The target is a DUF3060 domain-containing protein from Mycobacterium, possibly a single domain of it: MNYGSMGTTTNLDCATGKSLNVAGSDNTLTVTGSCSTVNIGGTNNKITLDKVEKRITVLGMNNTITYKDGDPKVDNLGSDNTINKGS

The starting binder is a nanobody, numbered sequentially like the target: QVQLQESGGGLVQAGGSLRLSCAASGSVFRILLMGWYRQAPGKQRELLASIFANGRKSYADSVKDRFTISRDNAKNTVYLQINSLKPEDTAVYYCNSEGSDPYHNAYFYWGQGTQVTVSS

Computed backbone of the complex, before any changes:
Amino acid sequence: MNYGSMGTTTNLDCATGKSLNVAGSDNTLTVTGSCSTVNIGGTNNKITLDKVEKRITVLGMNNTITYKDGDPKVDNLGSDNTINKGS
Amino acid sequence: QVQLQESGGGLVQAGGSLRLSCAASGSVFRILLMGWYRQAPGKQRELLASIFANGRKSYADSVKDRFTISRDNAKNTVYLQINSLKPEDTAVYYCNSEGSDPYHNAYFYWGQGTQVTVSS
């Protein structure tokens, strides 16, 4: 599942085990279900995920990622990104 | 489909400069940002600089005084000027592009890389 835009607010659903790739800027995304892998590029995206199982990779800048459940590997390869577990 | 081709790498003496180029070709819907990364042997790939569709630039703290990213919109080409090179700058340098279509599908593209080798 690939999402890329500028300045959008939307809901996405990983259902059971989909992977998510995000690009673009200034998006606010609410992601339901259980994601397998999550890759975040782009800038100033705010992403809240219900669950991530395997991996989160962040290559962009100034992104804020919050996942409520799971114990994924986290690769923060970008700049000024915030990746937290929490509600 | 977008293809990215890096050029401008090579062998250079410490203190020297290089200008790297990344040309984008193929079917391009909308490029949202382009960036330069590098990967030294045995290390993880690291972001160096990004340039966005609106012209905003960002740099990693480690290179902000020596590296400059720029863009030629007419040529769909992004440049990285790398000055005051040190042996620790030796790496493969990669161009990256993020784009989207009118339906908000994201597209991620990487070049094959260009080698920069800095001798002491």

Every structure and outcome here is computed rather than measured.

What does S58→E do in the binder's CDR2?

Prediction: The variant ranks about level with the starting design, which remains the incumbent. Serine rests against target M61, while the longer glutamate lies against target T43, and binder R56 gains a hydrogen bond to target S25. The gains may simply offset the loss.

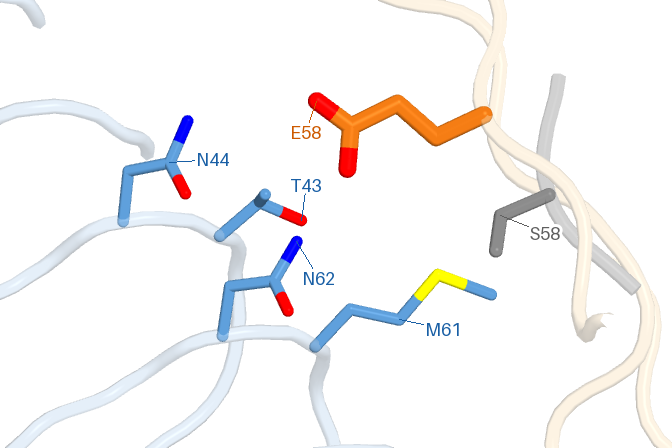
S58→E near target T43, M61 and N62, with the old side chain gray, the new one orange and target residues blue. The close-ups each come from a single predicted structure, whose polar contacts are dashed; the text counts only contacts that most of the models share.

How does H104→G in CDR3 fare?

Prediction: The ranking hardly moves, and histidine stays. Glycine gives up packing on target Y3 and S5 and a hydrogen bond to S5, but keeps the backbone-to-backbone hydrogen bond with target G4. Binder W110 also gains contact with target L59. In this design, the ring appears dispensable.

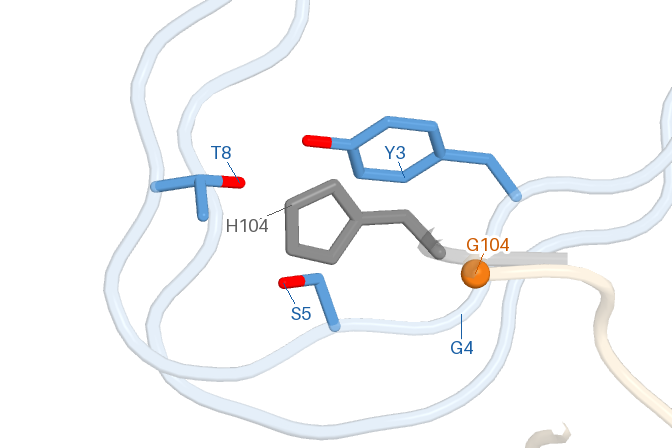
H104→G beside target Y3, G4 and S5.

What follows from F108→L in CDR3?

Prediction: It ranks lower and is dropped. Phenylalanine covers the target's N21–A23 strand, and leucine, though also hydrophobic, may be too small to replace that flat ring. The variant cannot be placed reliably, so its contacts are unknown.

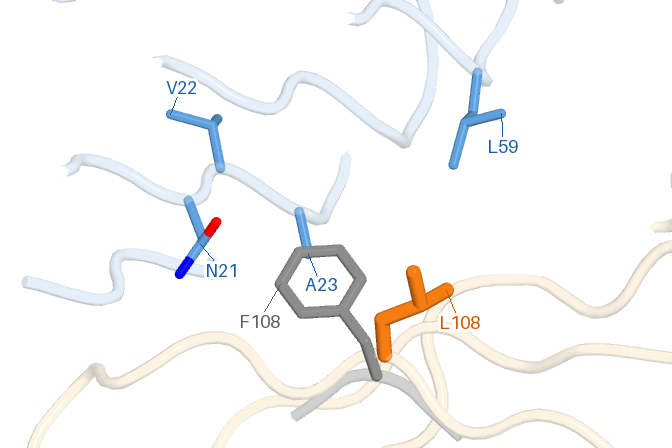
F108→L, overlaid on the earlier pose, near target N21, V22 and A23.

What is the effect of R56→N in CDR2?

Prediction: The change is predicted to destabilize the complex, so arginine stays. It only grazes target T43 and N62, and the variant's placement is uncertain. These contacts do not explain the loss, though arginine's length or charge may matter.

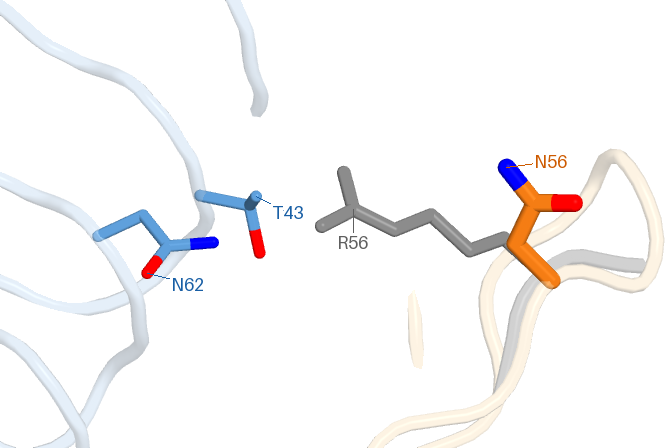
R56→N, overlaid on the earlier pose, near target T43 and N62.

How does F108→K compare with the incumbent?

Prediction: It ranks lower and is discarded. Lysine puts a flexible, charged chain where the ring meets target N21, V22 and A23, and no dependable pose emerges. Together with leucine, this suggests that the patch prefers a broad aromatic face.

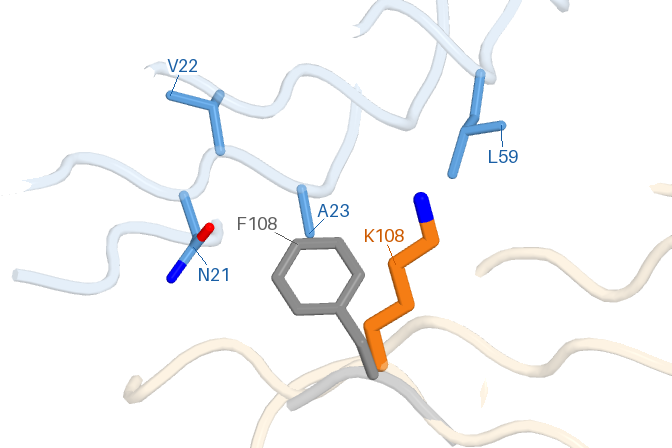
F108→K, overlaid on the earlier pose, near target N21, V22 and A23.

What happens with F52→I in CDR2?

Prediction: This variant is predicted to bind more tightly and becomes the incumbent. Phenylalanine lies on target T43, whereas isoleucine meets target M6 and S25. A compact, branched hydrophobic group plausibly fits well against the methionine. Binder S100 loses its packing on target G4, while binder R56 now forms a salt bridge with target D26, which may also help.

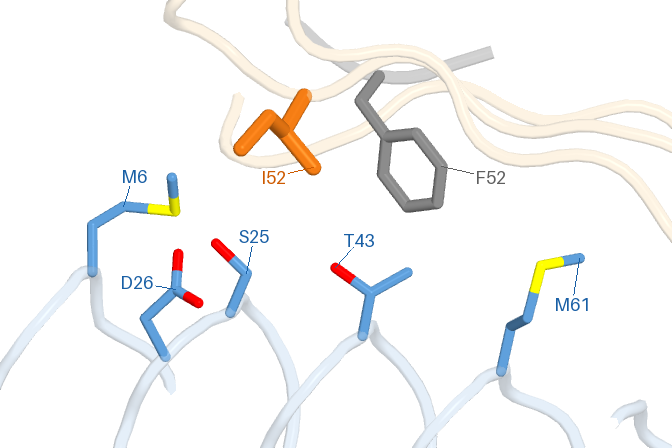
F52→I among target M6, S25, D26 and T43.

With I52 in place, what does R56→Q do?

Prediction: The design ranks lower, and arginine is retained. Neutral glutamine cannot replace the salt bridge to target D26 and makes no lasting target contact. Binder S100 settles back onto target G4, apparently without making up the difference.

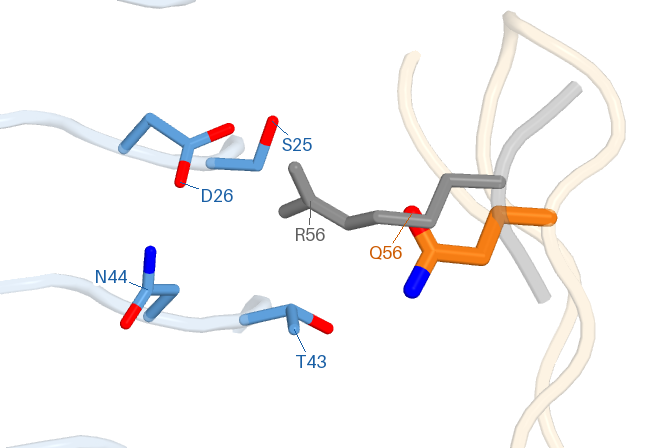
R56→Q near target S25, D26 and T43.

How does S58→N fare?

Prediction: There is no appreciable change, so serine stays. Both small polar side chains rest on target M61, and the amide finds no new partner.

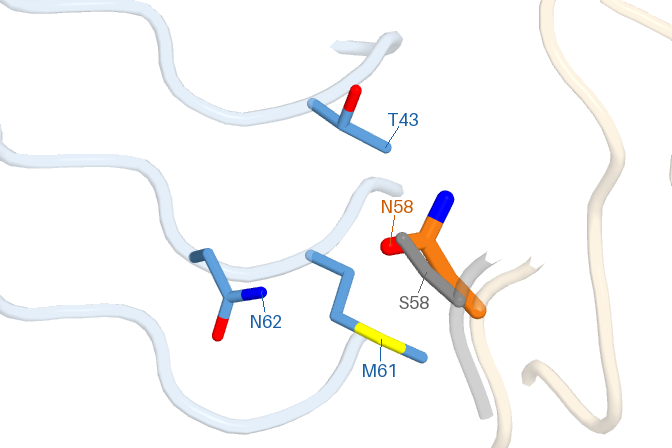
S58→N near target T43, M61 and N62.

What comes of R56→T?

Prediction: Threonine is predicted to weaken binding and is set aside. Short and uncharged, it loses the salt bridge to target D26 and holds no consistent contact. All three replacements remove the positive charge and shorten the side chain, so either property could count.

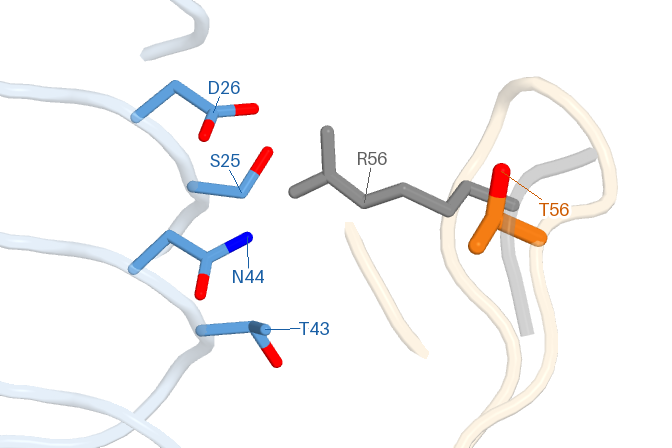
R56→T near target S25, D26 and T43.

What does S58→E do alongside I52?

Prediction: It ties with the incumbent and is not adopted. Glutamate trades target M61 for packing on T43 and a hydrogen bond to N62, while binder L33 picks up target G24. Extra contacts need not help, perhaps because polar groups must shed water to make them.

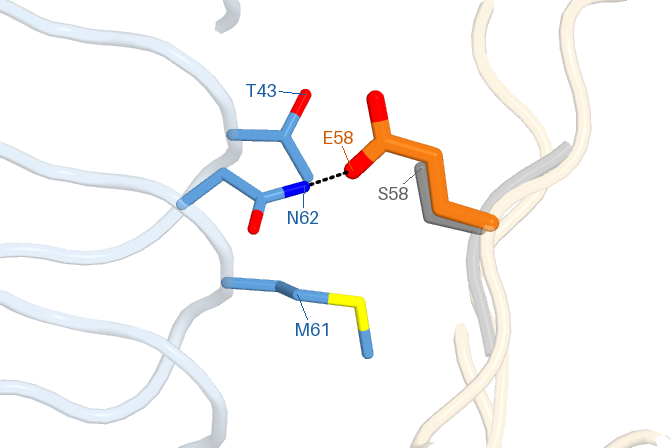
S58→E near target T43, M61 and N62.

How does A53→S in CDR2 affect the complex?

Prediction: The ranking is essentially unchanged, and alanine remains. Either residue only brushes target M6, so the added hydroxyl seems to have little to gain or disturb.

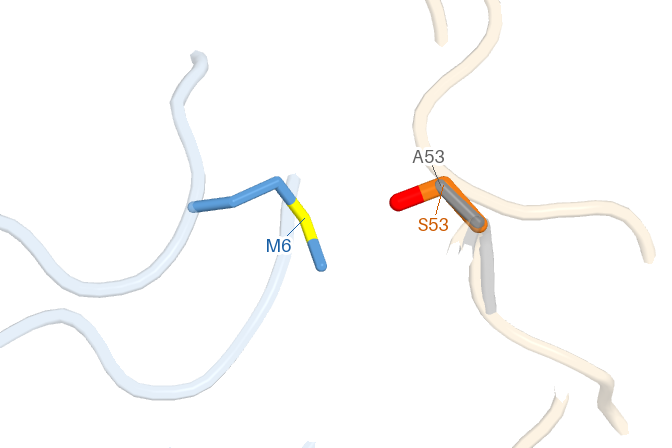
A53→S beside target M6.

What is the result of S100→D in CDR3?

Prediction: The two designs rank about equally, and serine is kept. Aspartate turns a faint contact with target G4 into closer packing, but forms no salt bridge, which may be why it adds nothing.

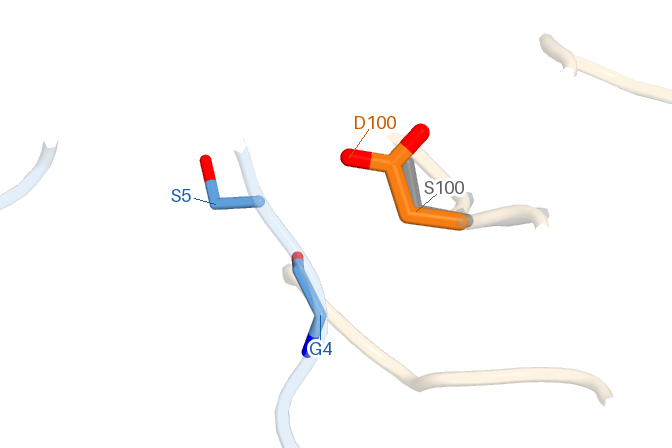
S100→D near target G4 and S5.

What does L32→E do in CDR1?

Prediction: It is predicted to destabilize the complex severely and is rejected. Leucine nestles against target G4, S5, M6, A23 and G24, an uncharged surface rich in small residues. The variant has no trustworthy pose, but burying a carboxylate here without a countercharge would probably be costly.

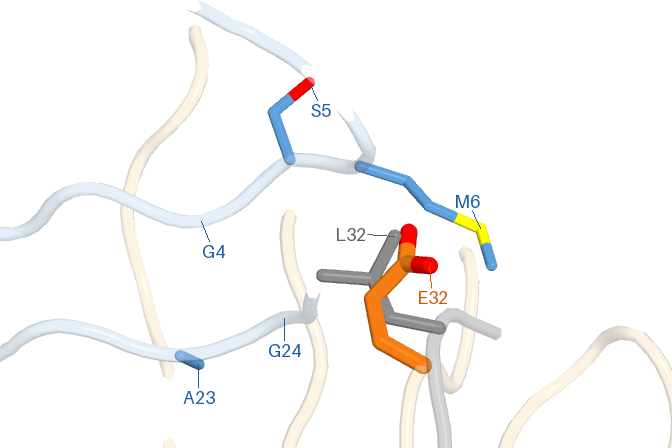
L32→E, overlaid on the earlier pose, near target G4, S5, M6, A23 and G24.

How does A106→G in CDR3 fare?

Prediction: It ranks far higher and takes over as the incumbent. Alanine packs on target N2 and Y3, while glycine only skims N2, Y3, G4 and A23. The other contacts shift too: binder F108 leaves target N21 and gains G41 and L59, binder R56 hydrogen-bonds to target T43, and binder H104 stops packing on target Y3 and S5. Removing the methyl may give CDR3 the room or backbone freedom to seat itself better.

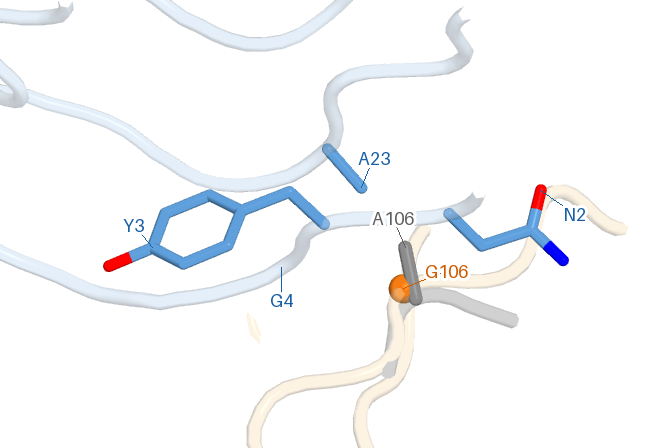
A106→G near target N2, Y3, G4 and A23.

With G106 in place, what follows from H104→L?

Prediction: Much weaker binding is predicted, so histidine stays. The backbone hydrogen bond to target G4 survives, but binder R56 loses its bond to target T43. The local contacts do not account for so large a drop. Since glycine is tolerated in the starting design, the cause could be leucine's greasy bulk or the altered CDR3.

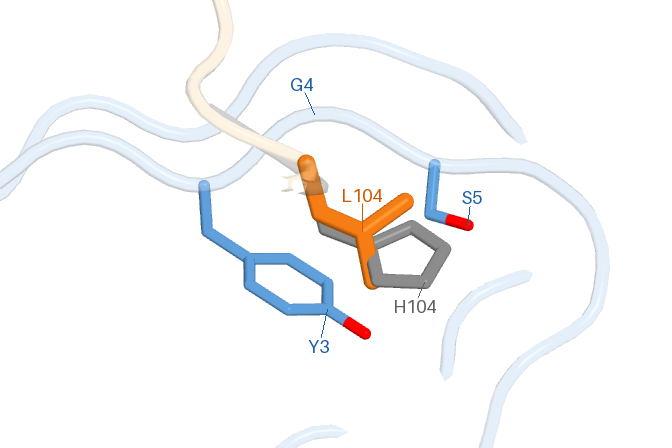
H104→L beside target Y3, G4 and S5.

What is the effect of Y107→K in CDR3?

Prediction: The variant ranks far lower and is dropped. Tyrosine has only glancing contact with target N2 and A23, and the lysine variant lacks a reliable pose. Tyrosine may help shape the loop more than it grips the target.

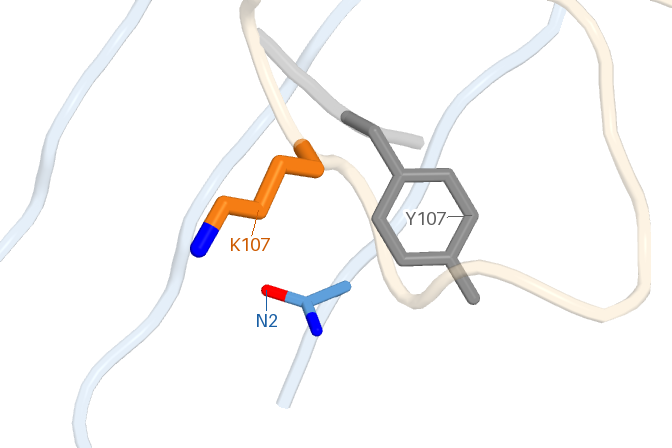
Y107→K, overlaid on the earlier pose, near target N2.

How does Y107→F compare?

Prediction: It also falls far below the incumbent, and tyrosine stays. Phenylalanine loses the light touch on target N2 and keeps that on A23. Binder S100, H104 and F108 regain target G4, Y3 and N21, respectively, but F108 leaves target L59, and binder L47 loses target G78 and its backbone hydrogen bond with target L77. Both replacements lack the hydroxyl, which may therefore support the overall seating.

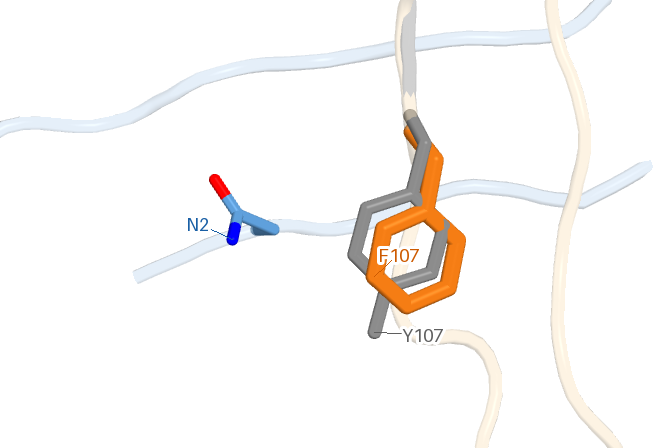
Y107→F near target N2.

What does N105→S do in CDR3?

Prediction: It is predicted to bind much more weakly and is not kept. Asparagine makes only marginal contact with target N2, Y3 and G4, and the variant's position is unresolved. The contacts leave this unexplained, though asparagine often stabilizes turns.

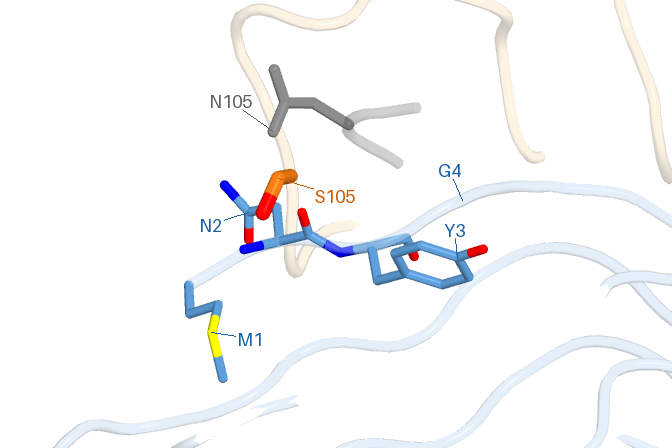
N105→S, overlaid on the earlier pose, near target N2, Y3 and G4.

The best design carries F52→I + A106→G and ranks far above the start, with moderate confidence in its predicted interface: QVQLQESGGGLVQAGGSLRLSCAASGSVFRILLMGWYRQAPGKQRELLASIIANGRKSYADSVKDRFTISRDNAKNTVYLQINSLKPEDTAVYYCNSEGSDPYHNGYFYWGQGTQVTVSS

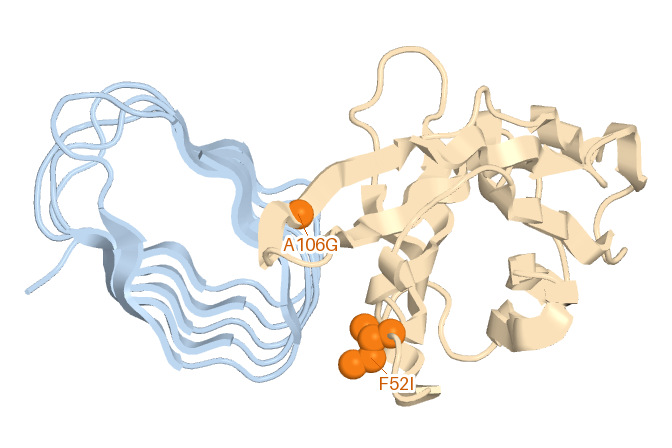
The final complex, with the target pale blue, the binder pale orange and the changed residues as orange spheres.

The predictions favor a binder that covers this target's small, uncharged residues with well-fitted nonpolar side chains: leucine at 32 against target G4–M6, A23 and G24, isoleucine at 52 against target M6 and S25, and phenylalanine at 108 across target V22, A23, G41 and L59. Position 56 does best with arginine, whose long, positive side chain reaches target D26 and T43. In CDR3, H104 bonds through its backbone to target G4, and the preferred H104–N105–G106–Y107 stretch seems to matter through its shape.

Other modelled contacts go untested. Binder L33 meets target G42, binder E98 hydrogen-bonds to the backbone of target G24 and G42, and framework Y37, Q44, L47 and W110 engage the target loops around L59 and L77. Binder D61 sits near the like-charged target D80.

Positions 53, 58 and 100 tolerate the polar replacements tried, without benefit. The predictions argue against glutamate at 32, leucine or lysine at 108, shorter neutral residues at 56 and, with G106 in place, leucine at 104 or replacing N105 or Y107, however lightly those two touch the target.